# Side-chain substitutions in a minibinder against an ESX-1 secretion-associated protein

Target, an ESX-1 secretion-associated protein from Mycobacteriaceae: MIIKLTSGEMRSIANAGHSSSVDFMQTYAQFANLADELAAVGMQGLAGPAVAAKVAELKAKVDQHSATAQEKFHGIGHFADMTDQAEAERQGRIFAITSL

Starting minibinder: EKKVVKNIIIRMLQPLFKLYKKNGNAAGAEEAIRIIIKLWNEVVKDDDDDDDDDDDDDKEKKFIERIIELLEAAAIEFEAQVEYLASLLA

The two are predicted to dock like this:
Amino acid sequence: MIIKLTSGEMRSIANAGHSSSVDFMQTYAQFANLADELAAVGMQGLAGPAVAAKVAELKAKVDQHSATAQEKFHGIGHFADMTDQAEAERQGRIFAITSL
Amino acid sequence: EKKVVKNIIIRMLQPLFKLYKKNGNAAGAEEAIRIIIKLWNEVVKDDDDDDDDDDDDDKEKKFIERIIELLEAAAIEFEAQVEYLASLLA
Repeated sequence: MIIKLTSGEMRSIANAGHSSSVDFMQTYAQFANLADELAAVGMQGLAGPAVAAKVAELKAKVDQHSATAQEKFHGIGHFADMTDQAEAERQGRIFAITSL
Repeated sequence: EKKVVKNIIIRMLQPLFKLYKKNGNAAGAEEAIRIIIKLWNEVVKDDDDDDDDDDDDDKEKKFIERIIELLEAAAIEFEAQVEYLASLLA
């Protein structure tokens, strides 16, 4: 399947995806810190250490997927740059031909 | 104690709400708002709480469990979004 997106659309997706990936990592890091605070409070009836362990598990998964996503979004941005460079070269060749 | 736990729970909800709202997950954002309003009502009623109210322990546990469910659902949806974007590059 060929890519049907413009370079501008590719950059928009890459920027939004990178920003979202960073937000996910930061959010789960914040929750991990808050879960540790909850465990330190040691309240009866709350499974604070179990909550902290579960949040740490989710954070590790999010960190792994975010790293993958950032790599893919970087690749999209690079592809958009290559597409722009190829188009500029084609227009330059057309211009050189027509100006003979 | 309960006031500290309620403060921690409230501090958890704002990043979650922001994350769902920014990523266009309207259902998750609505649920986060509903949880915040419910917890706010309990915090306002219990600000000077020297009273022993054992029923609130079950409610706080249920709030924390719901927050964990929201976090897990968001992680699953994020993974699905990453897989979808990876398929577009194939």

All structures and outcomes described here were predicted by computation, and none was measured in an experiment.

## I64->M + A75->L

I64->M + A75->L left predicted affinity essentially unchanged, so the starting design remained the parent sequence. In the binder's third helix, M64 retained target L38 and exchanged V51 for L46. Binder L75 kept its backbone hydrogen bond to target Y28, but lay against target K61 and V62 instead of that tyrosine. These exchanges, with small additions nearby, apparently brought no net advantage.

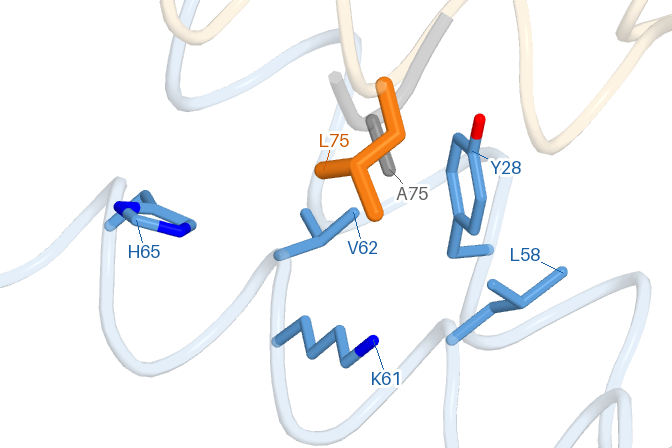
A75->L beside target Y28, L58, K61, V62 and H65, with the old side chain gray, the new one orange and target residues blue. Only one of the repeated predictions is pictured each time, with dashes for its possible hydrogen bonds; the description keeps to bonds found in a majority of the models.

## D57->E

The D57->E candidate was level with the parent sequence by the score and was not retained. Binder D57, in the third helix, had no persistent partner. The longer glutamate only grazed target Q44, probably too lightly to matter.

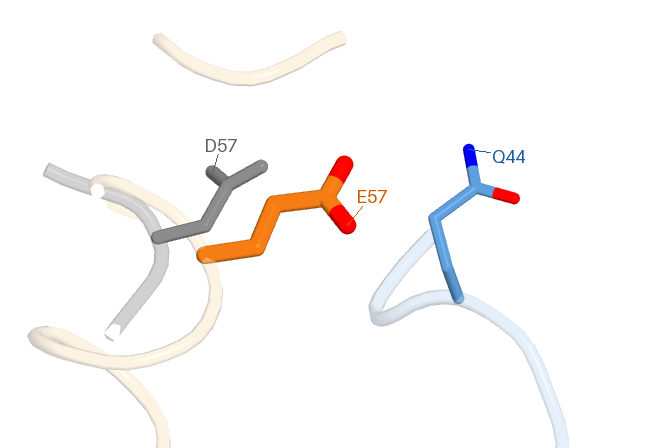
D57->E near target Q44.

## K61->E

With K61->E, predicted affinity held steady and the parent sequence stood. Binder K61 had made no lasting contact, whereas glutamate rested against target L46. A leucine offers no charged partner, which may explain the indifference to charge reversal.

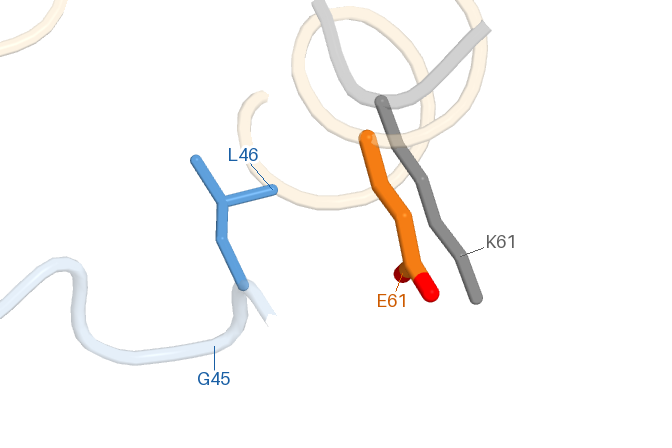
K61->E near target G45 and L46.

## L19->Y + L71->A + F78->L

L19->Y + L71->A + F78->L brought a large predicted loss and was discarded. Binder L19 had lain against target F24, T27 and Y28, binder L71 against target Y28 and F31, and binder F78 against target S21, F24, H65 and S66. The candidate could not be placed reliably. Shrinking two nonpolar side chains while enlarging another plausibly spoiled the fit to this aromatic-rich surface, though no single substitution could be blamed.

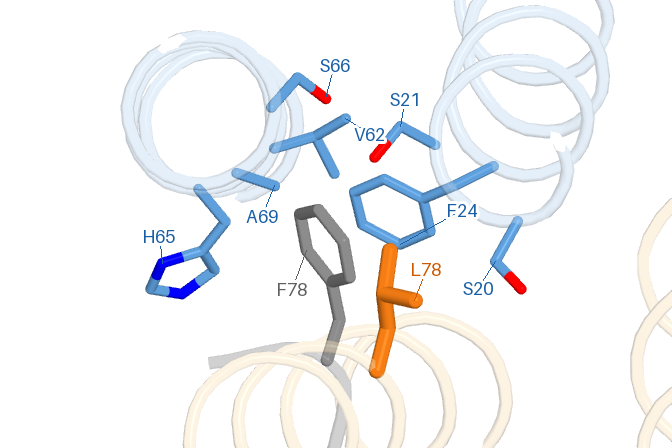
F78->L among target S20, S21, F24, V62, H65, S66 and A69.

## M12->V

Predicted affinity fell with M12->V, and methionine was kept. From the binder's first helix, M12 had reached target F31, L34 and A35. The valine candidate had no dependable binding geometry, but a short, branched side chain would be expected to cover this nonpolar patch less well.

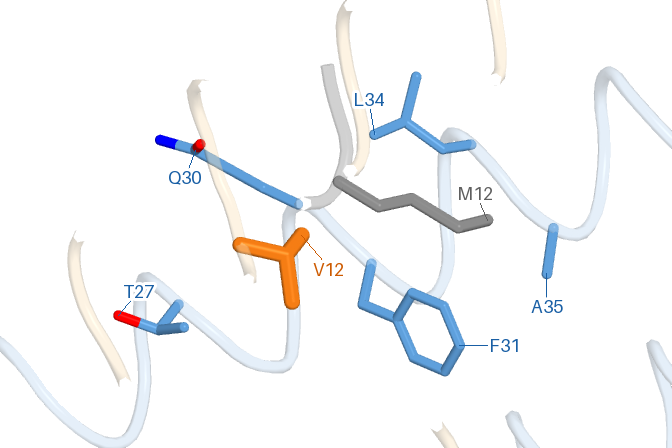
M12->V near target T27, Q30, F31, L34 and A35.

## I64->K

The I64->K candidate was inferior by the score and was dropped. Binder I64 had sat against target L38 and V51; the placement with lysine was uncertain. Since methionine had been tolerated here, the likely difficulty was a charge among hydrocarbon side chains.

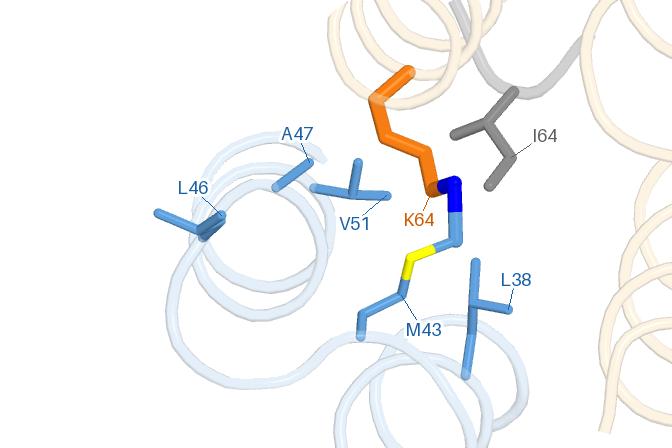
I64->K near target L38, M43, L46, A47 and V51.

## L85->T

L85->T produced a predicted loss, leaving the parent sequence in place. Binder L85, late in the third helix, had leaned on target F73. No trustworthy complex emerged for threonine, which is shorter and more polar and presumably covered the ring poorly.

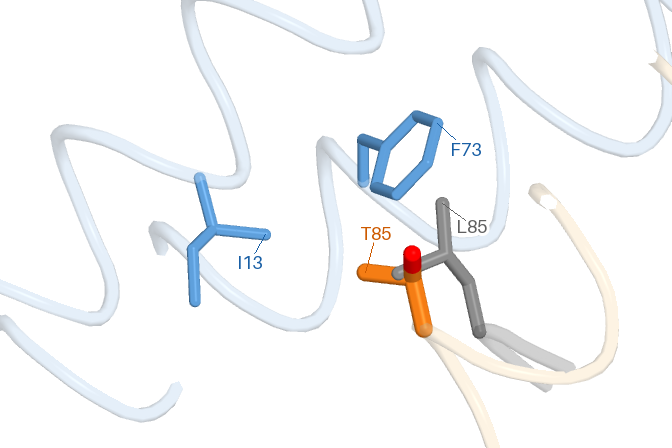
L85->T near target I13 and F73.

## A86->L

Predicted affinity rose with A86->L, and this candidate became the parent sequence. Binder A86 had only brushed target K72. Leucine settled against both K72 and F73, while binder L89 gained target I13. The larger side chain probably filled unused space beside the aromatic ring and the hydrocarbon stem of the lysine.

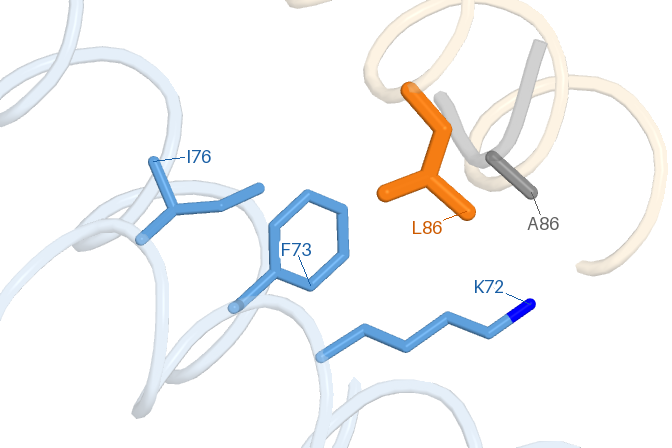
A86->L beside target K72, F73 and I76.

## V5->I + N23->P + F78->D

V5->I + N23->P + F78->D was far inferior by the score and was rejected. Binder V5 had touched target L38 and G42, while binder N23 had hydrogen-bonded to target S20 and lain against F24. The new arrangement was unreliable. Proline could have disturbed the first helix and removed that bond, and aspartate put a charge where binder F78 had met target F24. Their separate effects were unknown.

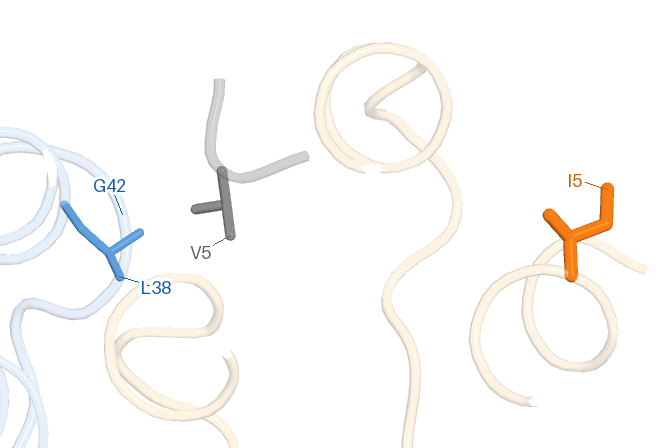
V5->I near target L38 and G42, with the candidate overlaid on the earlier design's pose.

## R11->Y + A75->L + V82->Y

Predicted affinity fell sharply with R11->Y + A75->L + V82->Y, and none was adopted. No credible binding mode was found. Tyrosine could not reproduce the salt bridge from binder R11 to target E37, and might have crowded the site of binder V82 beside target A69 and F73. The earlier tolerance of A75->L made the tyrosines the likelier causes.

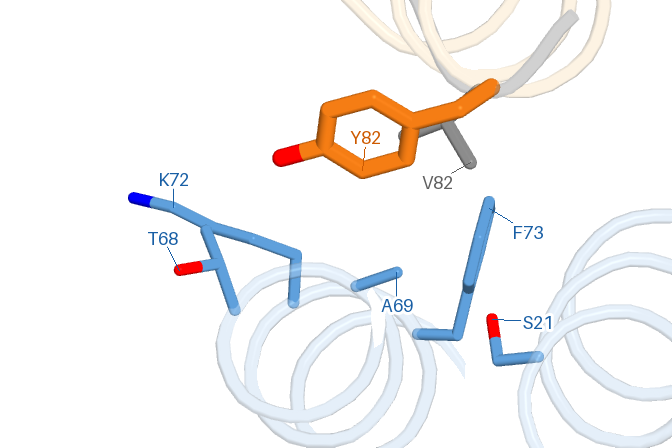
V82->Y near target S21, T68, A69, K72 and F73.

## K22->I + F78->E + E79->K

A large predicted loss followed K22->I + F78->E + E79->K, so the parent sequence was kept. Binder K22 had formed a salt bridge with target D23, and binder E79 had rested on target H65. The candidate's position was unresolved. Giving up the salt bridge and replacing the ring of binder F78 with a carboxylate were both plausible costs.

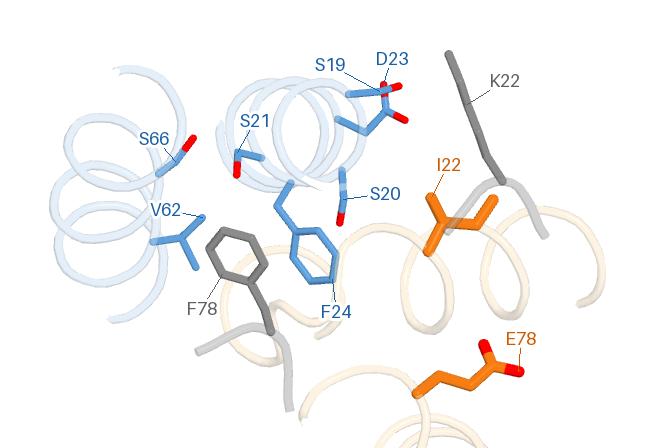
F78->E and K22->I near target S19, S20, S21, D23, F24, V62 and S66, with the candidate overlaid on the earlier design's pose.

## P15->V + E60->L + E79->K

P15->V + E60->L + E79->K was superior by the score, and all three passed into the parent sequence. Binder V15 added target T27 to the F31 contact that proline had made, and may have regularized the first helix. Binder L60 reached target L46, where glutamate had lacked a stable partner. Binder K79 stayed against target H65, and binder L71 gained target L58. Wider nonpolar coverage was a reasonable explanation, although no substitution was tested alone.

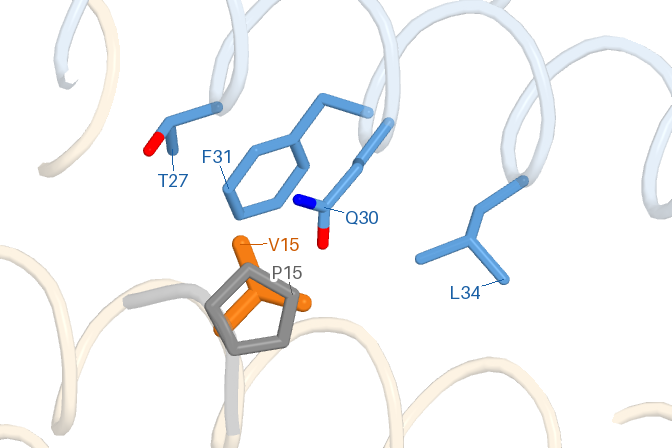
P15->V beside target T27, Q30, F31 and L34.

## V82->F

V82->F lowered predicted affinity and was not kept. Binder F82 retained valine's partners, target A69 and F73, and added G17, S20 and S21. Elsewhere, however, binder L71 lost target L58 and binder L88 lost target I13. The ring may have wedged the helices out of their best alignment, consistent with the earlier loss involving tyrosine here.

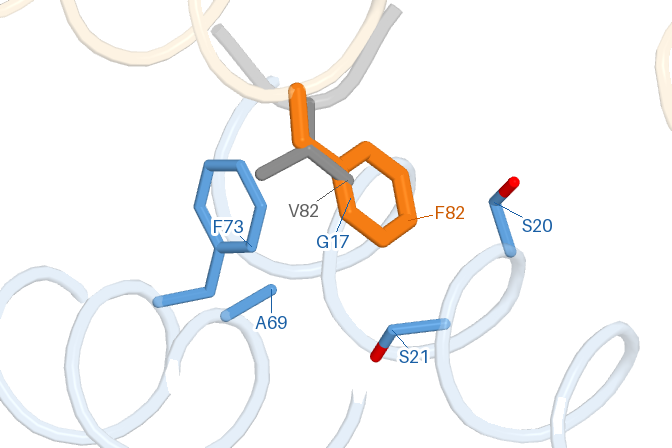
V82->F among target G17, S20, S21, A69 and F73.

## E1->V + L85->F + L88->E

The E1->V + L85->F + L88->E candidate showed a large predicted loss and was set aside. Binder residue 1 still only skimmed target V41, and binder F85 kept leucine's partners, target I13 and F73. The clearest change was at binder position 88, where glutamate gave up leucine's contact with target I13. A charge would suit that nonpolar spot poorly, though the bulk of F85 might also have contributed.

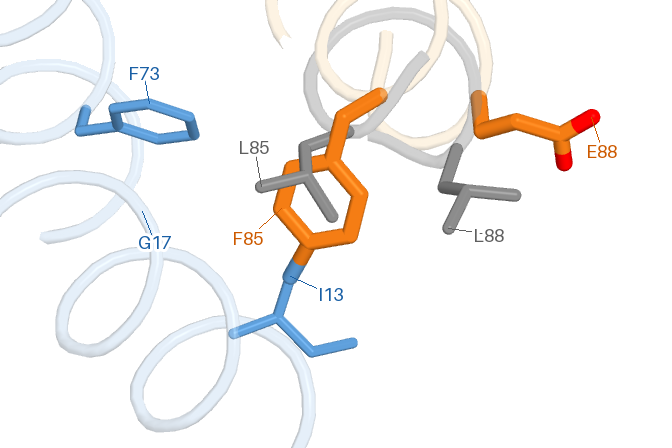
L85->F and L88->E near target I13, G17 and F73.

## K22->R + K61->V + F78->V

K22->R + K61->V + F78->V proved inferior by the score, and the parent sequence was unchanged. Binder R22 preserved the salt bridge to target D23, and binder V61 met target L46 more fully. Binder V78, however, kept target F24 while losing S21, H65 and S66. Neighboring contacts shifted too, and the hydrogen bond from binder N23 to target S20 disappeared. Removal of the ring was the most plausible cause, but was not isolated.

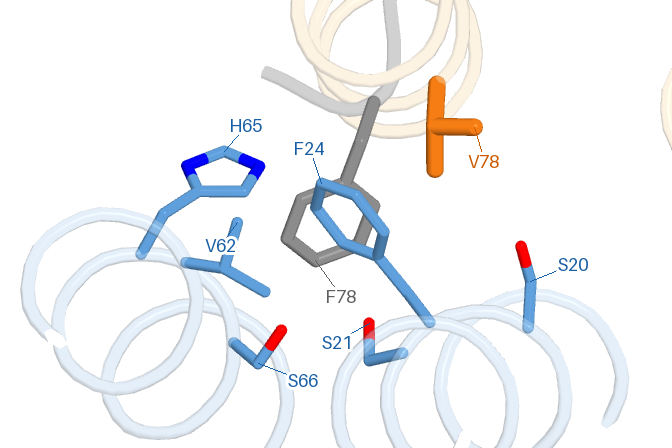
F78->V near target S20, S21, F24, V62, H65 and S66.

## I8->V + M12->Q

With I8->V + M12->Q, predicted affinity fell steeply, and both were rejected. Binder V8 retained target L34 and E37 but no longer reached L38. Binder Q12 retained target F31 and L34 but lost A35, bringing a polar amide to a nonpolar patch. As with M12->V, poorer hydrophobic coverage was the likely problem.

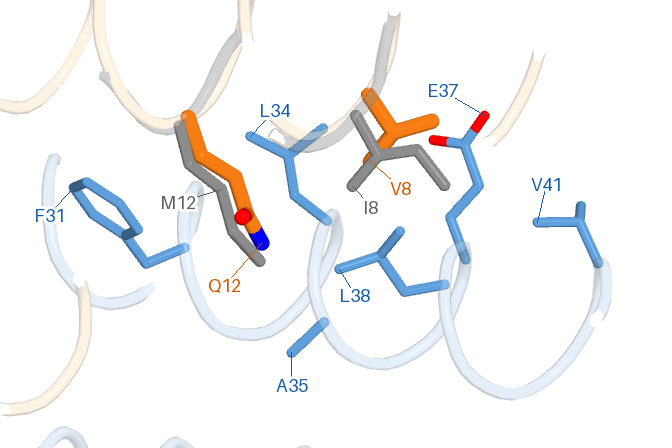
M12->Q and I8->V near target F31, L34, A35, E37, L38 and V41.

## E1->Q + E69->N

E1->Q + E69->N gave a predicted gain and was carried forward. At the binder's N-terminus, Q1 hydrogen-bonded to the backbone of target V41, which glutamate had scarcely reached. An amide can donate such a bond, whereas a carboxylate cannot. Binder position 69 had no regular partner before or after. Binder M12, I64 and L71 lost target F31, L38 and Y28 as side-chain neighbors, respectively, so the contacts explained the gain only partly.

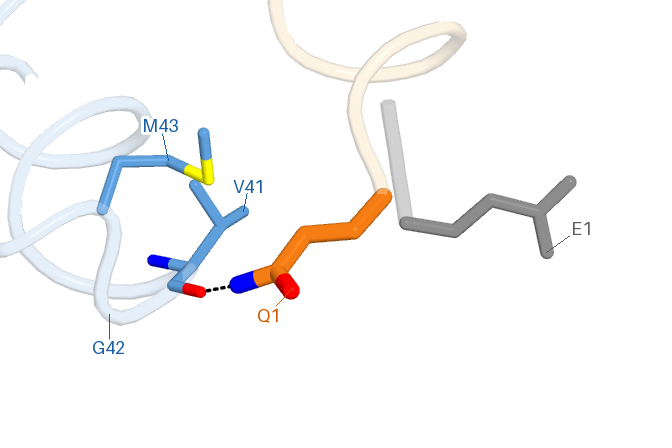
E1->Q beside target V41, G42 and M43.

## The resulting design

The best design overall: QKKVVKNIIIRMLQVLFKLYKKNGNAAGAEEAIRIIIKLWNEVVKDDDDDDDDDDDDDKLKKFIERIINLLEAAAIEFKAQVEYLLSLLA

It carried E1->Q + P15->V + E60->L + E69->N + E79->K + A86->L. It was far superior to the starting design by the score, and its interface was predicted with confidence.

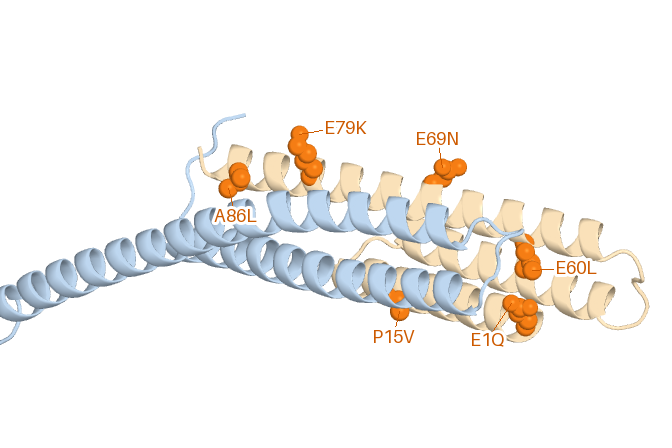
The final complex, with the target pale blue, the binder pale orange and side chains that differ from the start as orange spheres.

## What the predictions favored

The predictions favored a long, mainly nonpolar face built from the binder's first and third helices. On the first, binder V5, I8, M12, V15, L16 and L19 covered the target from F24 to L38, with isoleucine and methionine preferred at positions 8 and 12. On the third, binder L60 met target L46, position 64 accepted isoleucine or methionine near target V51, and binder L71 met target F31. Binder F78 spanned target S21, F24, H65 and S66; every candidate replacing it lost predicted affinity, though always with other substitutions present. A compact valine suited binder position 82, and leucines at 85, 86, 88 and 89 suited the patch around target I13 and F73. Position 86 gave the only gain traceable to a single substitution.

Polar side chains were retained where they had partners: binder R11, K22 and E72 formed salt bridges with target E37, D23 and K54, while binder N23 and Q1 hydrogen-bonded to target S20 and the backbone of V41. Binder positions 57 and 61 tolerated glutamate without benefit.

The predictions argued against charge at binder position 64, shorter side chains at 12 and 85, and an aromatic ring at 82. With less certainty, they also disfavored smaller side chains at 8 and 78, a polar one at 12, and acidic ones at 78 and 88. Added bulk was favored where there appeared to be room for it without displacing existing contacts.